# Antibody Fv substitutions against the YvfG protein

Target, YvfG protein: MNSDLFSIDYFKQALRLQIEKNSDVFTPVQTMNSYYHTVVSAIIQDRINKNFELIRRIRNLEAAYKSVKNEIIQQQQQQ

Starting Fv, numbered sequentially along VH and along VL: VH: QVQLQQSGPRLVRPSQTLSLTCAISGDSDPLSINIDSWIRQSPSRGLEWLGRTLYDPTWKNDYAVSVKSRITVNPDTSRNQFTLQLNSVTPEDTALYYCARIEESPSGIPRFYWGQGTLVTVSS VL: QSALTQPASVSGSPGQSITISCTGTSSDFGDDYGATWYQQHPDKAPKVLLYYVSNRPSGVSSRFSGSKSGNTASLTISGLQAEDQADYHCSSGASSKHWVFGGGTKLTVL

Backbone model:
């Protein structure tokens, strides 16, 4: 099984890296939304893996998005 | 599009350590997970996977049982490289060594990249 | 020493179809690890022809097709051409902890 890949923690770190890389041009939320839509679109196009794996990847992405968004909100409140 | 370029010595004496480097260039898919492996090929053994390194969510290394006690595969992200170290070589380690990258996409389509190969001779 | 079994050699004439088999165990060919096929010309690195049994990468001719039945994967080359003369390898588990190869098959085009 390729279920060891695309974990919640993988997506969290990928989101953080994208936010940092694009910080001069886009807000964190703009970057997160673009990443989320791109990855969901890729997962939905997958005709190779079984459906339970695709669902697992989408749920992991959603959990990671929620977690990173909360981090950003907390950072903004700590000004 | 990714390109893999190998470097390292072509002659190593028995009992020494074989060290090879695989340099990676080109544009990686930022959504993909990269699985970086070393494979060798000889007339007597055919293609033989030796080990890999990958990052998800930490660095992970996996090695073939036949070489597990002697092998190390190391990523070097600052130079965009990964290396092979094979300790205590014997003439049976003489082979054509390849590095390879598999990009695993969220879309399920893998991409395979191979280095050009390095023929390593282990001999006195 | 390979974990997957391939015939040592096969031959065919231009225009014919040939099939190369690759047999492993159920742990080699579970749904998640399907067969990968490689073409290797002399002095060249292997090139992927098919991944996950039957999927062709961009740029690979539709003359190459694949199937699996039980623990045996098959590569079929239709419309055989002189440039198809090469070594052909199969593997399982390319993205797993257990990447194993077949012994290879030398194809001769007569």

All structures and binding outcomes described here are computed predictions rather than measurements.

## Trial 1: VL S95N

VL Ser95, in CDR-L3, only grazes target Asn2. With asparagine here, the design performs about the same in silico as the starting Fv, which remains the parent (the best design so far). The new residue makes a backbone hydrogen bond with target Asn2, but the backbone hydrogen bond from VH Leu31 to target Tyr10 and the salt bridge from VL Asp31 to target Lys50 disappear. Gain and losses may cancel.

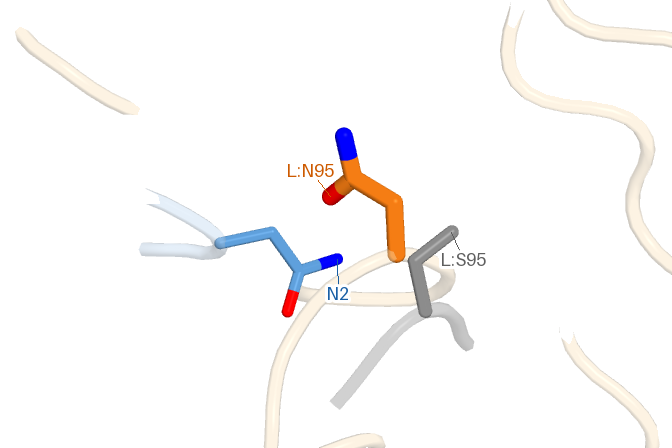
VL S95N beside target Asn2, with the old side chain gray, the new one orange and the target blue. Here and below, any dashes link polar atoms that lie close in one sampled model; the discussion ignores those that don't recur across predictions.

## Trial 2: VH I33W

VH Ile33, in CDR-H1, rests against a hydrophobic patch formed by target Leu5, Phe6 and Tyr10. The tryptophan variant is expected to be a far weaker binder. It cannot be placed reliably on the target, probably because the indole is too large for the space isoleucine fills.

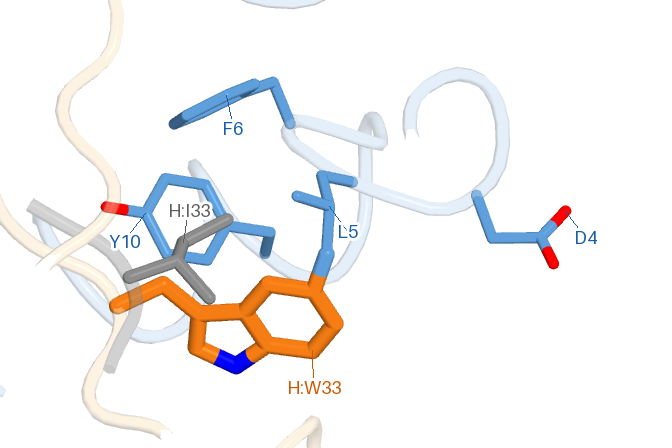
VH I33W with target Asp4, Leu5, Phe6 and Tyr10.

## Trial 3: VH I33Y

Tyrosine replaces the same isoleucine against target Leu5, Phe6 and Tyr10. The variant underperforms in silico, and its binding mode is uncertain. Together with tryptophan, this suggests that the patch suits a compact aliphatic side chain better than a large ring.

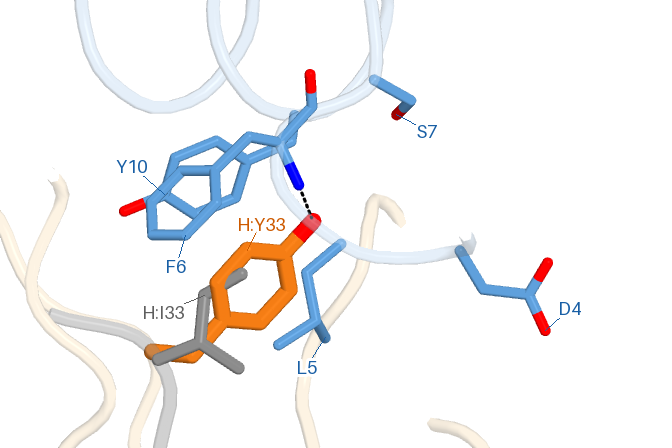
VH I33Y with target Leu5, Phe6, Tyr10 and their neighbors.

## Trial 4: VH I109T

VH Ile109, in CDR-H3, makes marginal contact with target Ile48. Threonine leaves the predicted stability of the complex essentially unchanged, and the parent stays. The contact remains marginal, while VL Tyr33 settles against target Met1. So little seems buried here that a smaller, polar residue has no net cost.

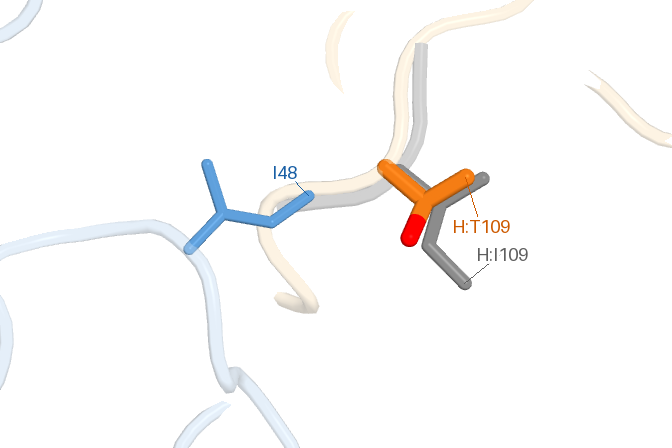
VH I109T next to target Ile48.

## Trial 5: VH G108I

VH Gly108, in CDR-H3, brushes target Asp46, Ile48 and Asn49. Isoleucine is predicted to destabilize the complex severely. No dependable pose emerges, but a branched side chain may crowd the target or prevent a loop conformation that glycine allows.

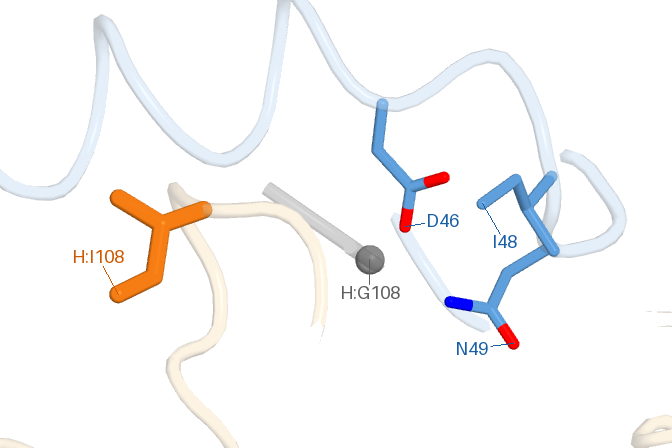
VH G108I laid onto the parent's pose, with target Asp46, Ile48 and Asn49.

## Trial 6: VH P30S

VH Pro30, in CDR-H1, lies just within reach of target Tyr10 and Gln18. The serine variant is level with the parent in silico and is not kept. Serine retains only the faint Tyr10 contact, and the VH Leu31 hydrogen bond and VL Asp31 salt bridge are lost as in trial 1. Neither these bonds nor the proline ring appears essential.

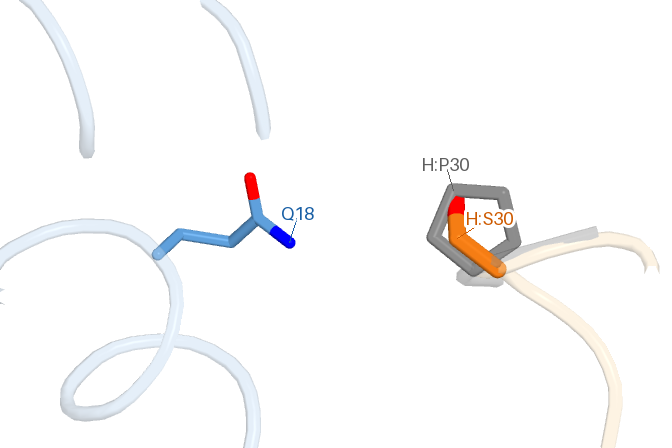
VH P30S near target Gln18.

## Trial 7: VL Y33M

VL Tyr33, in CDR-L1, lightly touches target Met1 and Asn2. With methionine, the modelled interface neither improves nor deteriorates, so tyrosine stays. Methionine finds no lasting contact. Elsewhere, VH Ser105 gains a backbone hydrogen bond with target Arg57 and VL Asp31 loses its salt bridge to target Lys50, perhaps an even trade.

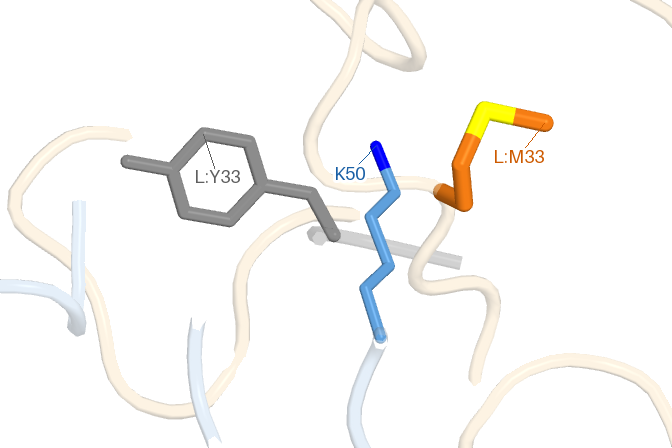
VL Y33M near target Lys50, with the parent laid onto the new pose.

## Trial 8: VL K97S

VL Lys97, in CDR-L3, has no persistent contact with the target. The serine variant outperforms the starting Fv in silico and becomes the parent. Serine does not engage the target either, but VH Leu54 now lies against target Leu5, while the VL Asp31 salt bridge is lost. Removing a long, charged side chain may let the Fv sit differently, though local contacts do not explain the gain.

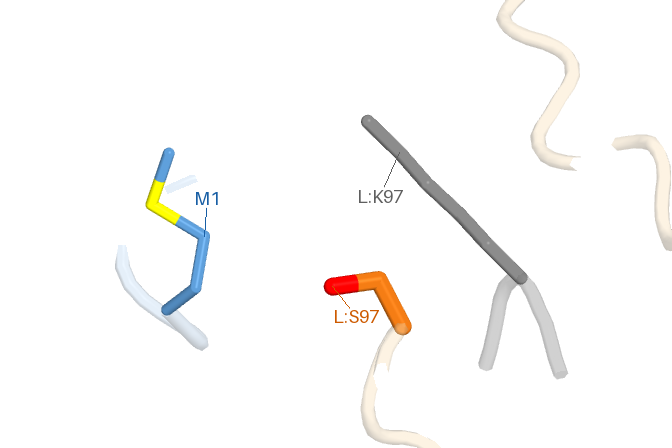
VL K97S with target Met1.

## Trial 9: VH S32G

VH Ser32, in CDR-H1, skims target Phe6 and Tyr10. The modelled interface deteriorates with glycine, even though the new residue forms a backbone hydrogen bond with target Tyr10. Added loop flexibility may cost more than that bond returns.

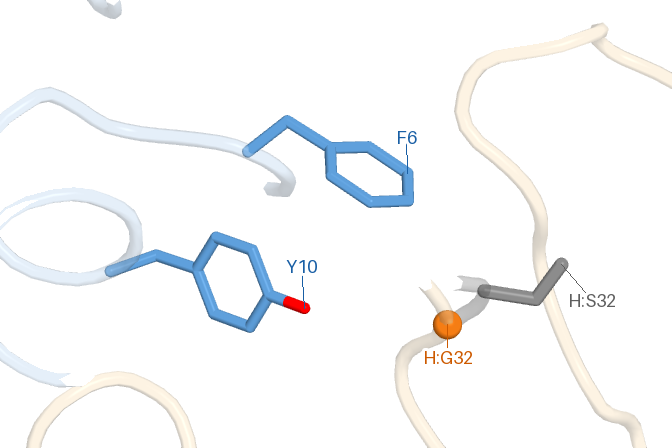
VH S32G with target Phe6 and Tyr10.

## Trial 10: VL S95N

In the parent carrying VL K97S, VL Ser95 has no regular partner on the target. This time the asparagine variant is expected to be a weaker binder. It forms the same backbone hydrogen bond with target Asn2 as in trial 1, which leaves the decline unexplained. A substitution that is neutral in one parent need not be neutral in another.

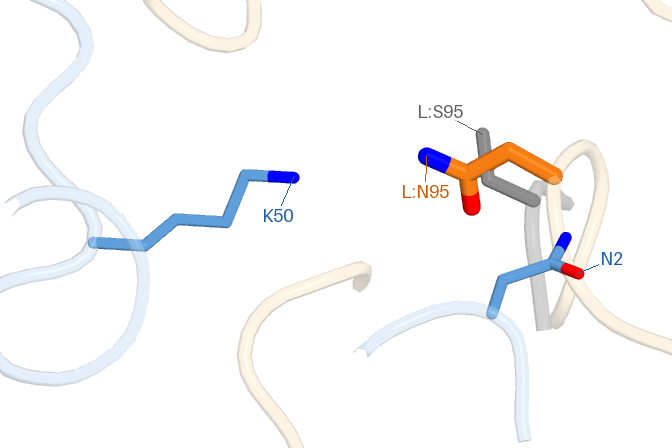
VL S95N with target Asn2 and Lys50.

## Trial 11: VH I109W

In the current parent, VH Ile109 packs against target Ile48. Tryptophan underperforms in silico by a wide margin and yields no trustworthy pose. The likely cause is too much bulk between CDR-H3 and the target loop.

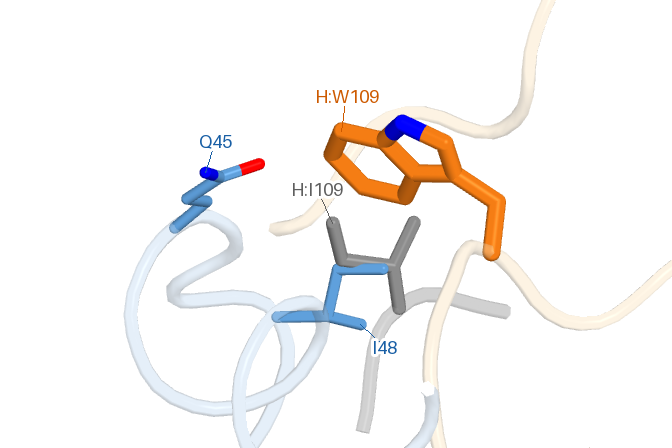
VH I109W with target Gln45 and Ile48.

## Trial 12: VH S107W

VH Ser107, in CDR-H3, sits against Ile43 on a target helix. Introducing tryptophan is predicted to destabilize the complex. The indole covers target Val39, Ala42 and Ile43, and VH Pro106 reaches target Phe11, but VH Tyr55 loses its hydrogen bond to target Gln13. Making room for the ring may shift the Fv at the expense of CDR-H2.

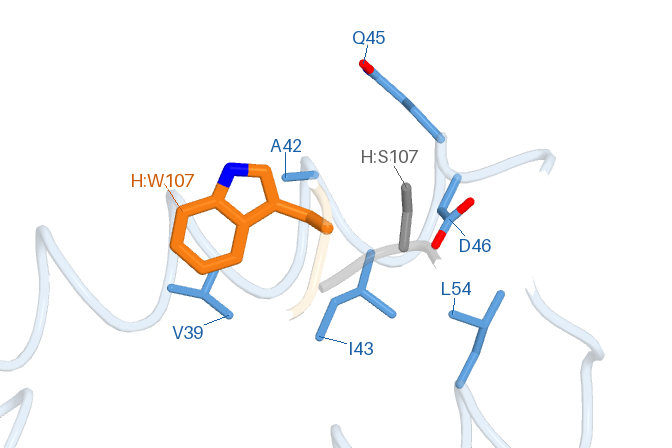
VH S107W among target residues including Val39, Ala42, Ile43 and Asp46.

## Trial 13: VL S97E

VL Ser97, introduced in trial 8, makes no sustained target contact. Glutamate in its place underperforms in silico. Its carboxylate lies near target Asp4, so repulsion is a plausible cause. Small, neutral serine fares better here than either charged residue.

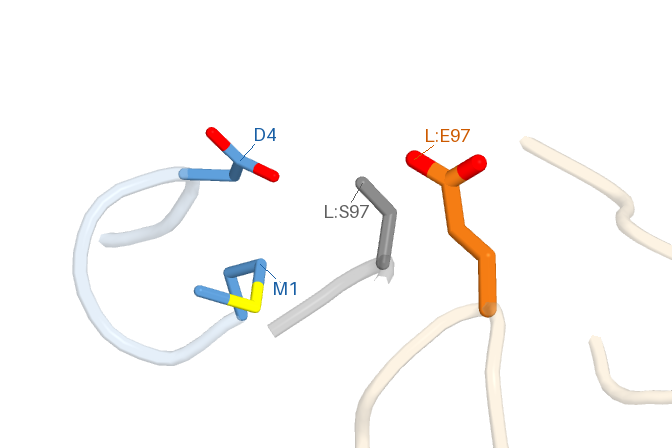
VL S97E with target Met1 and Asp4.

## Trial 14: VH S105G

VH Ser105, in CDR-H3, has a backbone hydrogen bond with target Arg57. Glycine is expected to make the Fv a weaker binder. The bond survives, so the contacts offer no explanation, although a more flexible loop could be harder to hold in its bound shape.

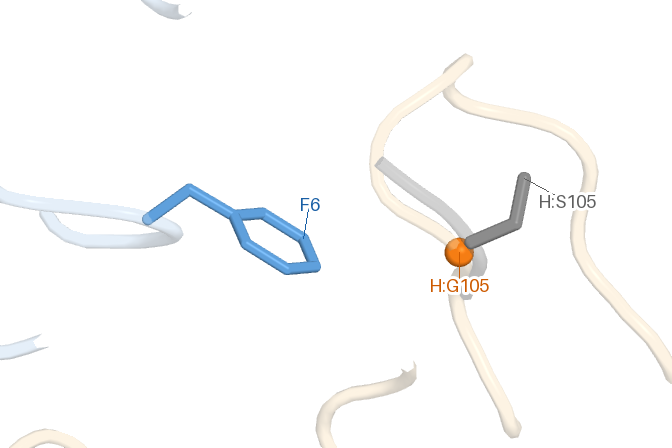
VH S105G with target Phe6.

## Trial 15: VH I109V

Valine trims one carbon from VH Ile109, which leans on target Ile48. The modelled interface improves greatly, and this variant, which retains VL K97S, becomes the parent. Valine contacts target Asp46 as well as Ile48.

A shorter hydrophobic side chain probably lets CDR-H3 sit closer, consistent with the poor result for tryptophan. Threonine has nearly the same shape yet brings no gain in trial 4. That hints that nonpolar character matters too, although the two trials have different parents.

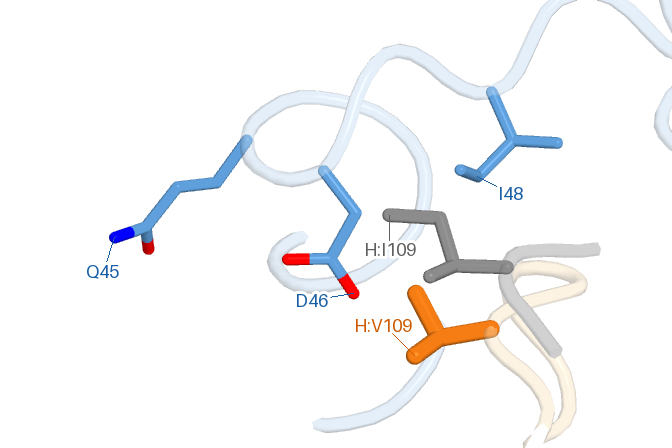
VH I109V with target Gln45, Asp46 and Ile48.

## Trial 16: VH D56V

VH Asp56, in CDR-H2, hydrogen bonds to the backbone of target Phe6 and Ser7 and to the Ser7 side chain, while touching target Leu5 and Tyr10. Valine is predicted to destabilize the complex greatly.

Of these contacts, only the one with Leu5 remains. VH Pro57 gains packing with target Tyr10 and Gln13, and VH Lys60 pairs with target Asp4. However, VH Leu54 leaves target Leu5, and VH Glu104 loses its salt bridges to target Lys50 and Arg57. The aspartate likely anchors the whole pose through hydrogen bonds that a nonpolar side chain cannot make.

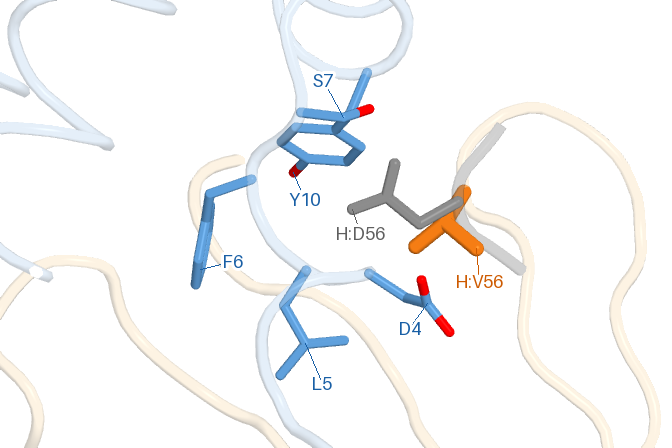
VH D56V with target Asp4, Leu5, Phe6, Ser7 and Tyr10.

## Trial 17: VL Y33D

In this parent, VL Tyr33 lies against target Lys50. The aspartate variant is expected to be a much weaker binder. Despite its complementary charge, aspartate does not pair with Lys50 and only grazes target Met1. VH Glu104 loses its salt bridge to that lysine, and VH Ser107 loses its hydrogen bond and packing with target Asp46.

The ring may hold Lys50 in place, and an extra negative charge may also disturb the site. Methionine is tolerated in trial 7, but it is uncharged, and the tyrosine in that parent does not pack against Lys50.

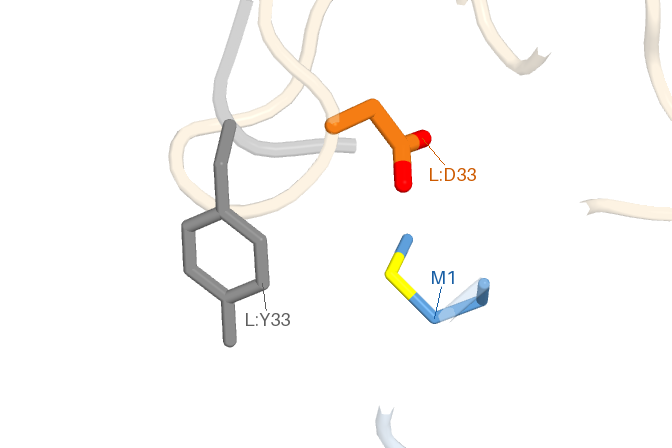
VL Y33D near target Met1, with the parent laid onto the new pose.

## Final design: VL K97S and VH I109V

The best design is the variant from trial 15: VH: QVQLQQSGPRLVRPSQTLSLTCAISGDSDPLSINIDSWIRQSPSRGLEWLGRTLYDPTWKNDYAVSVKSRITVNPDTSRNQFTLQLNSVTPEDTALYYCARIEESPSGVPRFYWGQGTLVTVSS VL: QSALTQPASVSGSPGQSITISCTGTSSDFGDDYGATWYQQHPDKAPKVLLYYVSNRPSGVSSRFSGSKSGNTASLTISGLQAEDQADYHCSSGASSSHWVFGGGTKLTVL

It far outperforms the starting Fv in silico, and its interface is predicted with moderate confidence.

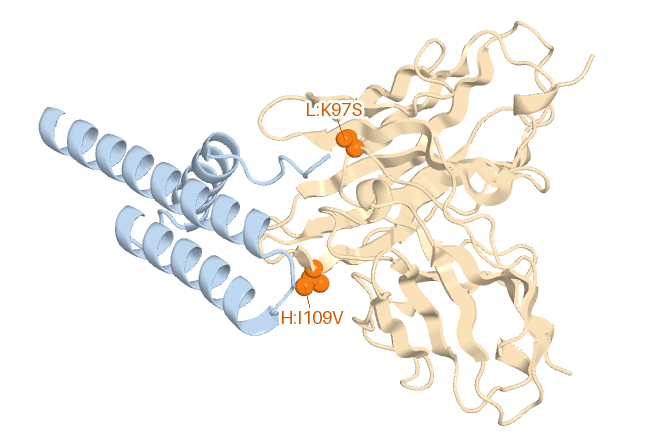
The final complex, with YvfG pale blue, the Fv pale orange and the VL K97S and VH I109V side chains as orange spheres.

## What YvfG wants from a binder

At target Leu5, Phe6, Ser7 and Tyr10, the predictions favor aliphatic packing from VH Ile33 and Leu54, together with a short hydrogen bond acceptor, VH Asp56, facing the target backbone.

Along target Val39 to Ile48, they favor compact CDR-H3 residues: VH Pro106 for packing, Ser107 for a hydrogen bond to target Asp46, glycine at 108 and a small hydrophobic valine at 109. Target Lys50 and Arg57 pair with acidic VH Glu104, despite nearby target Glu53, and the aromatic rings of VL Tyr33 and Tyr52 lie against Lys50. At VL position 97, small and neutral is preferred.

The predictions argue against large aromatics at VH 33, 107 and 109, isoleucine at VH 108, glycine at VH 32 and 105, a nonpolar replacement for VH Asp56, and acidic residues at VL 33 and 97.